A binder for this bacterial ACT domain-containing protein has to cover a stretch of β-sheet where greasy side chains lie among hydroxyls and charges. The chemical problem is to bury the former without stripping the latter of hydrogen-bond partners.

Target sequence: MMIRQISVFVENKSGRLFSLTNTLAEKGIDLLALSLADTAKYGILRMIVSDPDSALKIIQDASFTASETPVLGVEVADEPGGLAKVLHMFKEHGISVEYLYSFVRTAGENAMIIFRVEDVEKAGGLLSEAGFKLITEEMI

Starting minibinder, 87 residues: GRIVRFPVKVEADDDELDEIVEFLVEFFRERFGKYVRQIKKVLKRVTKYKETKKKEGNVTVYYKKKGNKVNIIIDIFVDENDEDSNN

This is the structural model for those sequences.
Amino acid sequence: MMIRQISVFVENKSGRLFSLTNTLAEKGIDLLALSLADTAKYGILRMIVSDPDSALKIIQDASFTASETPVLGVEVADEPGGLAKVLHMFKEHGISVEYLYSFVRTAGENAMIIFRVEDVEKAGGLLSEAGFKLITEEMI
Amino acid sequence: GRIVRFPVKVEADDDELDEIVEFLVEFFRERFGKYVRQIKKVLKRVTKYKETKKKEGNVTVYYKKKGNKVNIIIDIFVDENDEDSNN
Repeated sequence: MMIRQISVFVENKSGRLFSLTNTLAEKGIDLLALSLADTAKYGILRMIVSDPDSALKIIQDASFTASETPVLGVEVADEPGGLAKVLHMFKEHGISVEYLYSFVRTAGENAMIIFRVEDVEKAGGLLSEAGFKLITEEMI
Repeated sequence: GRIVRFPVKVEADDDELDEIVEFLVEFFRERFGKYVRQIKKVLKRVTKYKETKKKEGNVTVYYKKKGNKVNIIIDIFVDENDEDSNN
């Protein structure tokens, strides 16, 4: 029910993101979604990847500081209010969204949204009961 | 339990050390939230030195700064139940 996100502590320094992404590409790891939260000098790069176990090892062997974080993946209708319906369910049940980001998608297809929430099992269960399609690690 | 190790290598001047501490705390909050207060406390202590090892509860931090090169190793002793925690 949950997806494994890779989180990497990165310096905001020329070449760091290239080095990280190039290392992953050389090892055949596909980047399915990513988001960077940064300030002036440092940031946290968050990624969904094709092989989280291999990716984590590759990143750590390259001397980056990395860990994984459980996150929730949800298919959201490509129509006005699709995301709002999910957020409404979270509001009604007191579930706070710490952050969200999306996969790259083909125009006209439903969006695939990653949510970071504290209780992934609770949030996933509520959405599943309400008929939303959850994204599993097997689907990615 | 097990020890999980996080090496950190960054370049920083003395006036940037508080920023590193704050970002490392945010990095650990997502998966290791139970230990965040311990991590923050040790990190604030070690950054007062050029080289030291300090411990707080489950957290041990090895710290060395030479010029602007900062090397940190954060070891967290994690109970097996914490690794399998369900939310």

All structures and outcomes here came from computation, with nothing measured at the bench. The binder met the target through its first strand and first helix, and each candidate was made from, and compared with, the current lead.

## V10Y

The strand mutation V10Y left the ranking about the same and was not kept. Valine had touched the target's Glu11 and Tyr42; tyrosine retained only Glu11, so its larger ring found no new partner.

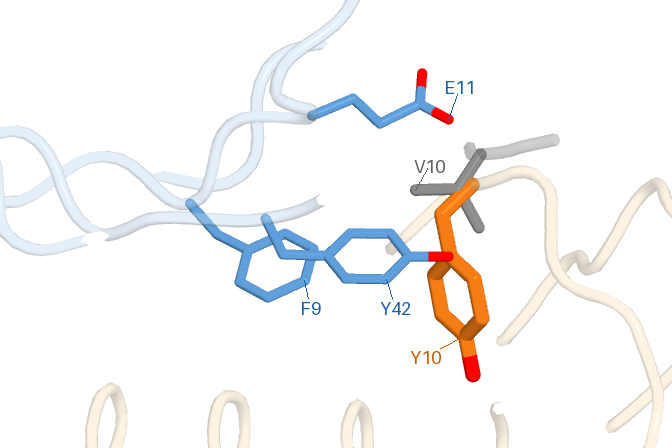
V10Y beside target Phe9, Glu11 and Tyr42, with the old side chain gray, the new one orange and target residues blue. Dashes in these pictures mark polar contacts in a single prediction; a bond that most other predictions lack is treated as absent in the text.

## E16Y and F27M

With E16Y and F27M in the helix, the candidate ranked far lower. Glu16 had formed a salt bridge with target Lys41, while Phe27 lay across target residues 7–9 and 65–67. The complex could not be modelled reliably, leaving each mutation's share unknown.

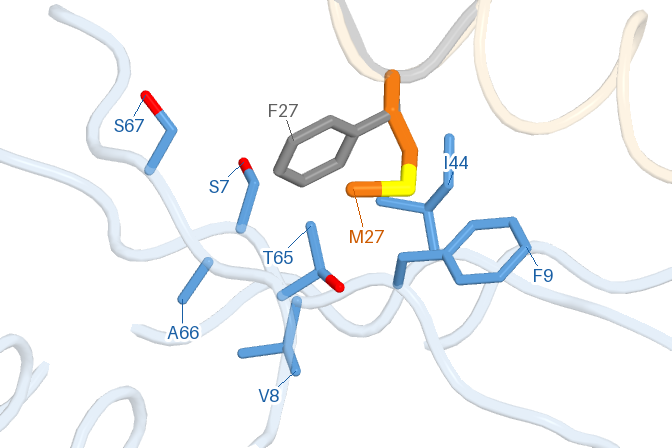
F27M laid onto the earlier pose, near target Ser7, Phe9 and Thr65.

## K9H and F27Y

Combining K9H in the strand with F27Y also ranked far lower. No dependable binding mode emerged. Lys9 had only grazed target Glu11, so suspicion fell on the hydroxyl added at position 27, though the pair could not establish that.

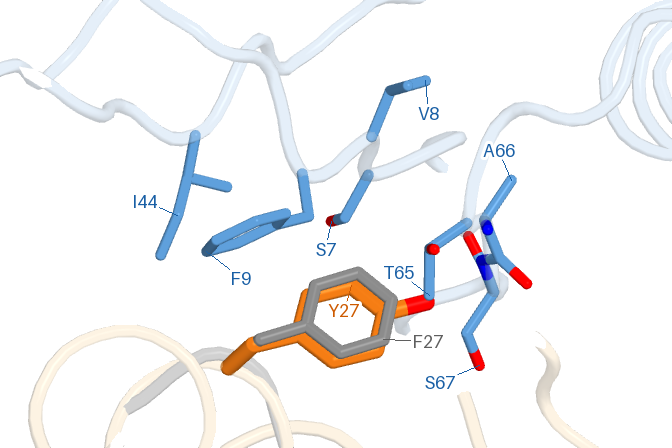
F27Y superimposed on the earlier pose, near target Ser7, Phe9 and Ser67.

## E16A and I20M

The helix mutations E16A and I20M together ranked far higher, and this candidate became the current lead. Ala16 gave up the salt bridge but still touched target Lys41, and Met20, like isoleucine, rested against target Tyr42. Nearby, binder Val10 reached target Phe9, and binder Glu19 gained a hydrogen bond to the Lys41 backbone. The helix may have settled more snugly, but neither mutation was tested alone.

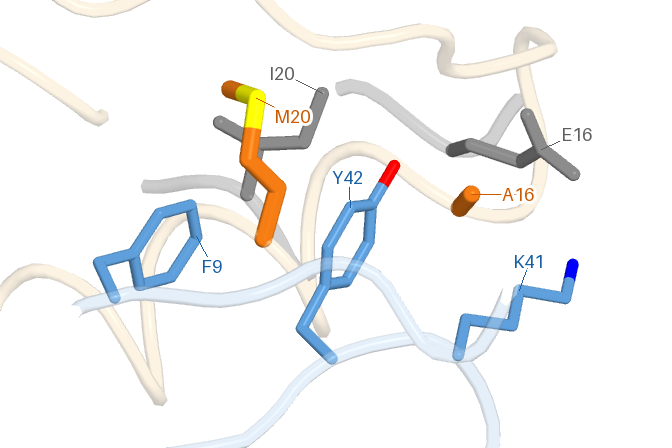
E16A and I20M with target Phe9, Lys41 and Tyr42.

## E30D

Shortening a helix side chain with E30D ranked higher and was carried forward. Aspartate preserved the salt bridge to target Arg46 and hydrogen bonds to Ser7 and Tyr99, added one to Gln5, and now held Thr69 through a backbone hydrogen bond. The shorter reach apparently placed the same charge better within this polar cluster.

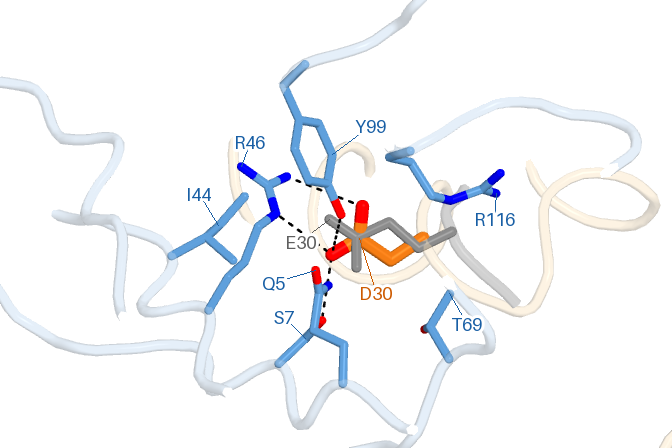
E30D among target Gln5, Ser7, Arg46, Thr69 and Tyr99.

## F6Y and D30E

A candidate carrying F6Y in the strand and the reversal D30E ranked lower. Tyr6 gained a hydrogen bond to target Ser67 but lost phenylalanine's contact with Thr65, while Glu30 let go of target Gln5. Given the previous result, the reversal could have accounted for the drop.

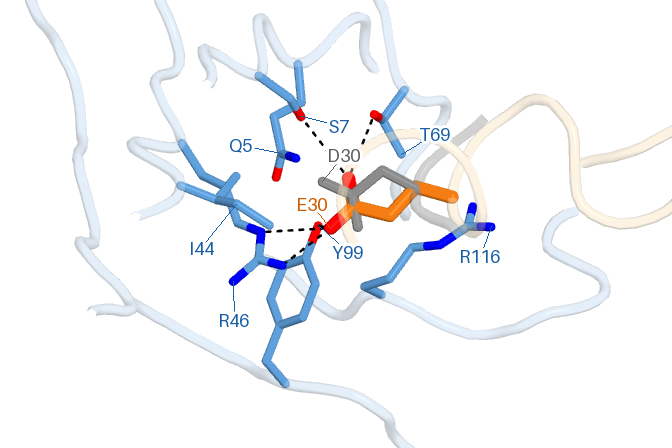
D30E with target Gln5, Ser7, Arg46 and Tyr99.

## A12P and F27H

Pairing the loop mutation A12P with F27H sent the ranking far lower. Ala12 had merely brushed target Tyr42, whereas Phe27 had been extensively packed. Proline might have strained the loop, or histidine been too polar, but there was no trustworthy complex to inspect.

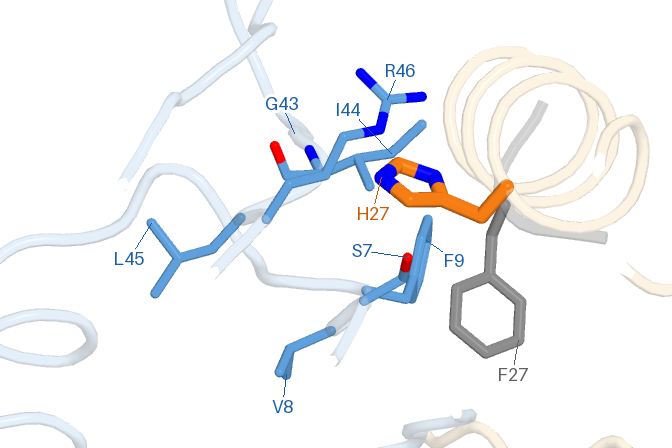
F27H placed on the earlier pose, near target Ser7, Phe9 and Ile44.

## F23T

F23T, in the helix, ranked higher and joined the current lead. Threonine kept the contacts with target Phe9, Tyr42, Gly43 and Ile44 and shed those with Asp38 and Thr39. The ring may have been crowded there, although the contacts alone did not explain the gain.

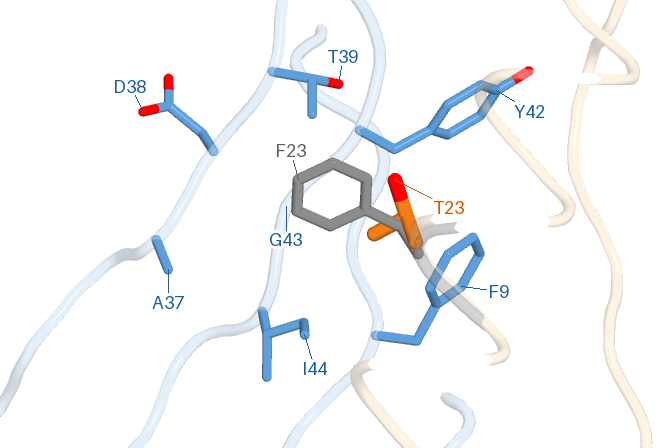
F23T facing target Phe9, Asp38, Thr39, Tyr42 and Ile44.

## E11Y and D13E

The ranking held steady with E11Y in the strand and D13E in the following loop, and neither was retained. Tyr11 lost the salt bridge to target Lys13 but kept the backbone hydrogen bonds to target Glu11 and Tyr42. Glu13 paired with target Lys41 as aspartate had.

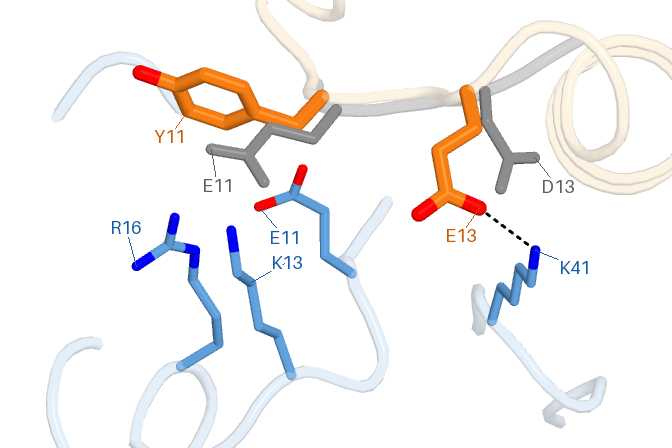
E11Y and D13E near target Glu11, Lys13 and Lys41.

## F27N

On its own, F27N ranked far lower. Phenylalanine's packing against target Ser7, Val8, Phe9, Ile44 and residues 65–67 gave way to a backbone hydrogen bond with Ser67. Binder Asp30 also lost its bonds to target Gln5 and Ser7, suggesting that the ring both covered the sheet and steadied the neighboring polar network.

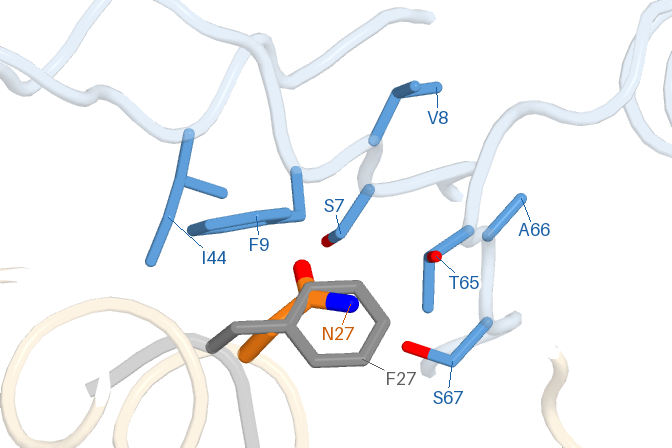
F27N against target Ser7, Phe9, Ile44 and Ser67.

## A16D and F27Y

Together, A16D and F27Y ranked lower than the current lead. Asp16 added a salt bridge to target Lys41, but binder Asp13 lost its own. Tyr27 kept much of the ring's packing and hydrogen-bonded to target Ser67, while binder Thr23 lost target Ile44 and binder Asp30 lost target Gln5. The new polar bonds seemingly did not repay the disturbance.

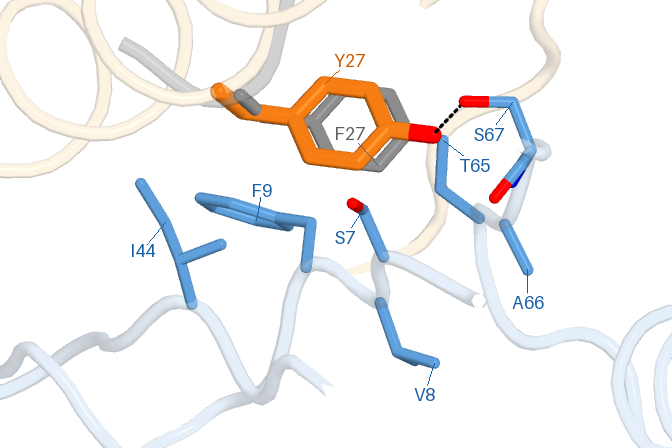
F27Y with target Phe9, Ile44, Thr65 and Ser67.

## E11D

E11D made no appreciable difference to the ranking and was set aside. The backbone hydrogen bonds and the salt bridge to target Lys13 survived. Aspartate sat near the like charge of target Glu11, a cost perhaps offset by a new bridge from binder Glu26 to target Arg46.

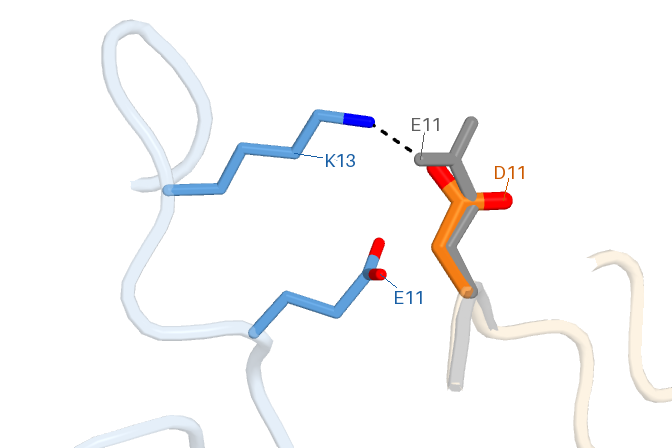
The binder's E11D beside target Glu11 and Lys13.

## M20H

The M20H candidate ranked far lower. Histidine still touched target Tyr42 and also reached Lys41, but binder Glu19 lost its hydrogen bonds to target Thr39 and the Lys41 backbone. A rigid, polar ring probably fitted beside this target loop less well than an aliphatic chain.

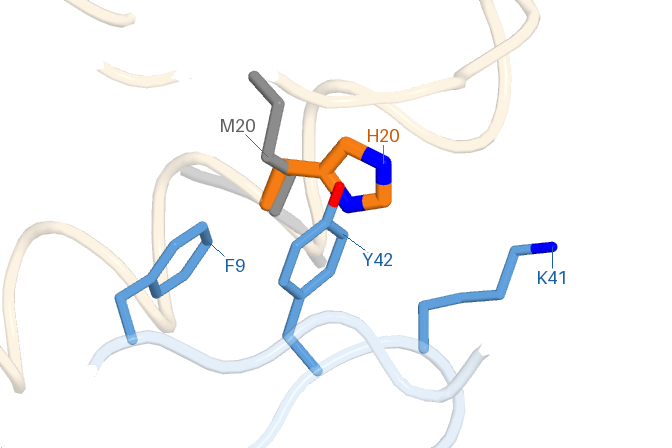
M20H next to target Phe9, Lys41 and Tyr42.

## L24F

Enlarging a helix residue with L24F lowered the ranking. Both side chains touched target Phe9, but with phenylalanine present, binder Val8 lost that same partner and binder Asp30 lost target Gln5. The extra bulk may have nudged them away.

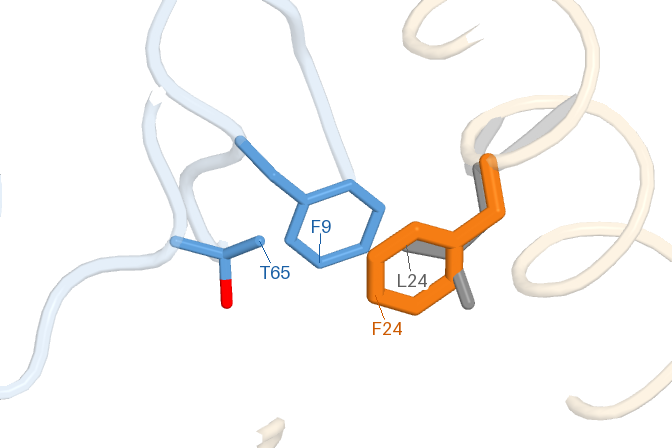
L24F with target Phe9 and Thr65.

## E19Y

E19Y, in the helix, ranked about level with the current lead, which stayed in place. Glutamate had hydrogen-bonded to target Thr39 and the backbone of Ala40 and Lys41. Tyrosine simply lay against Ala40, Lys41 and Tyr42, so ring packing apparently made up for those bonds.

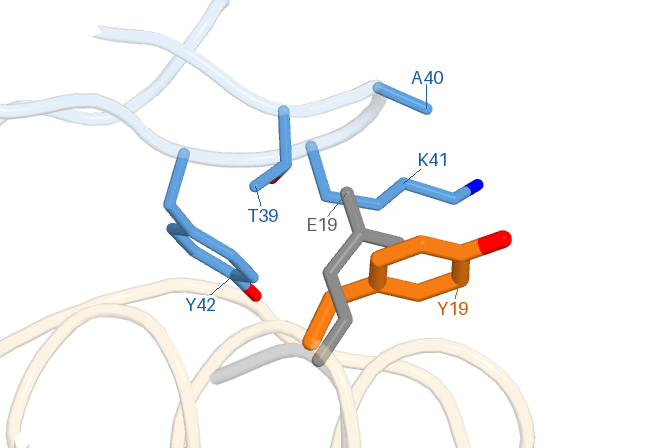
E19Y along target Thr39, Ala40, Lys41 and Tyr42.

## F27M and D30N

When F27M came with D30N, the candidate ranked far lower. Methionine kept part of the ring's footprint but missed target Ala66 and Ser67. Neutral Asn30 lost the salt bridge to target Arg46 and the bonds to Gln5 and Ser7, while gaining one to Glu98. Either mutation could have been costly.

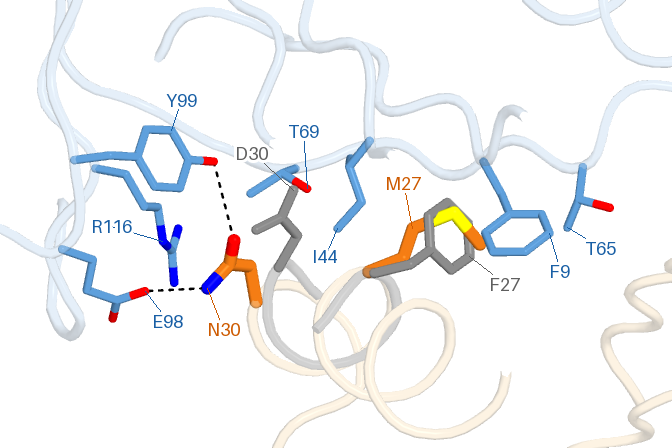
F27M and D30N among target Phe9, Ile44, Glu98, Tyr99 and Arg116.

## N87L

At the binder's C-terminus, N87L left the ranking essentially unchanged and was not adopted. Asparagine had no consistent partner, whereas leucine touched target Pro70. A contact from a presumably mobile chain end may have been worth little.

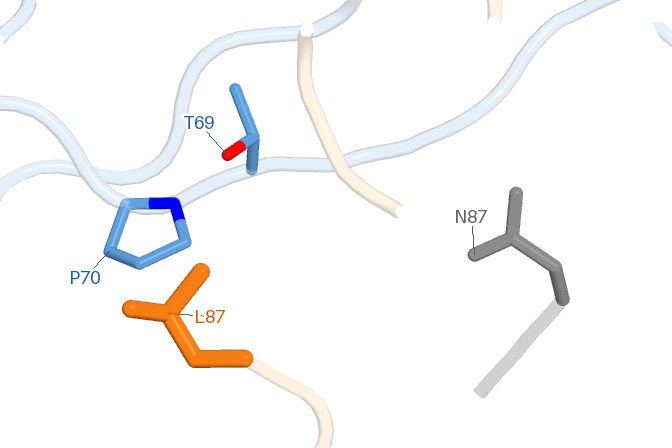
N87L near target Thr69 and Pro70, with the old binder laid onto the new pose.

## D13E

Tested alone, D13E ranked about the same and was not kept. The loop's salt bridge to target Lys41 disappeared without replacement, suggesting that this ion pair contributed little.

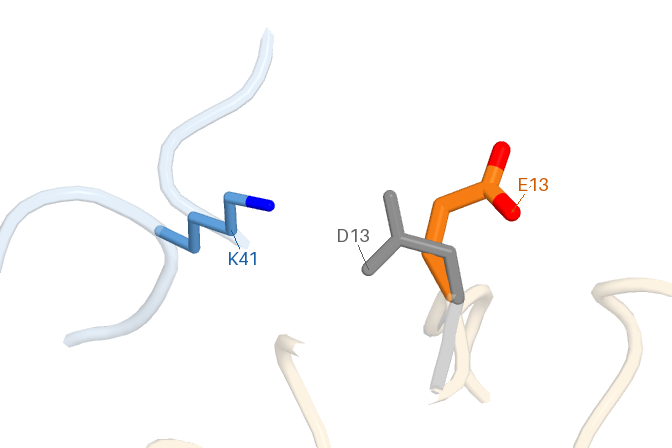
D13E with target Lys41.

## What the target wants

The best design overall carried E16A, I20M, F23T and E30D. It ranked far higher than the start, and its interface was predicted with confidence.

Final sequence: GRIVRFPVKVEADDDALDEMVETLVEFFRDRFGKYVRQIKKVLKRVTKYKETKKKEGNVTVYYKKKGNKVNIIIDIFVDENDEDSNN

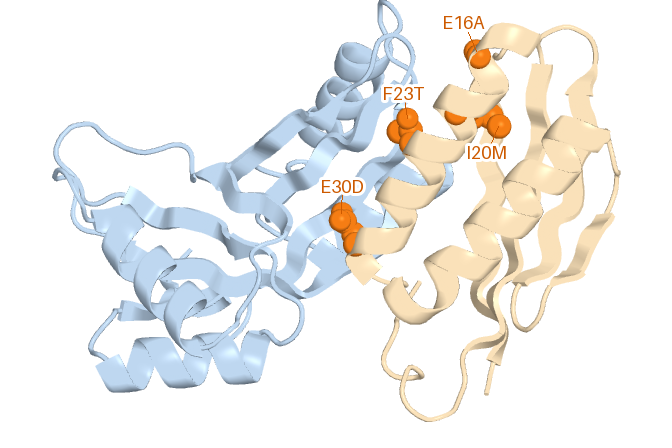
The whole final complex, with the target pale blue, the binder pale orange and side chains that differ from the start as orange spheres.

The predictions favored phenylalanine at binder position 27, spread across the target sheet around Phe9, and a short carboxylate at 30, meeting target Arg46, Gln5, Ser7 and Tyr99. Elsewhere on the helix they preferred modest bulk: threonine at 23, leucine at 24, and alanine at 16 paired with methionine at 20. The binder's strand contributed backbone hydrogen bonds at positions 7 and 11 and nonpolar packing from Phe6, Val8 and Val10.

Binder positions 10, 11, 13, 19 and 87 tolerated the substitutions tried, and salt bridges to the target's loop lysines appeared dispensable. For predicted binding, the things to avoid were a small polar residue at 27, histidine at 20 and phenylalanine at 23 or 24; no candidate that gave up Phe27 matched the design it came from.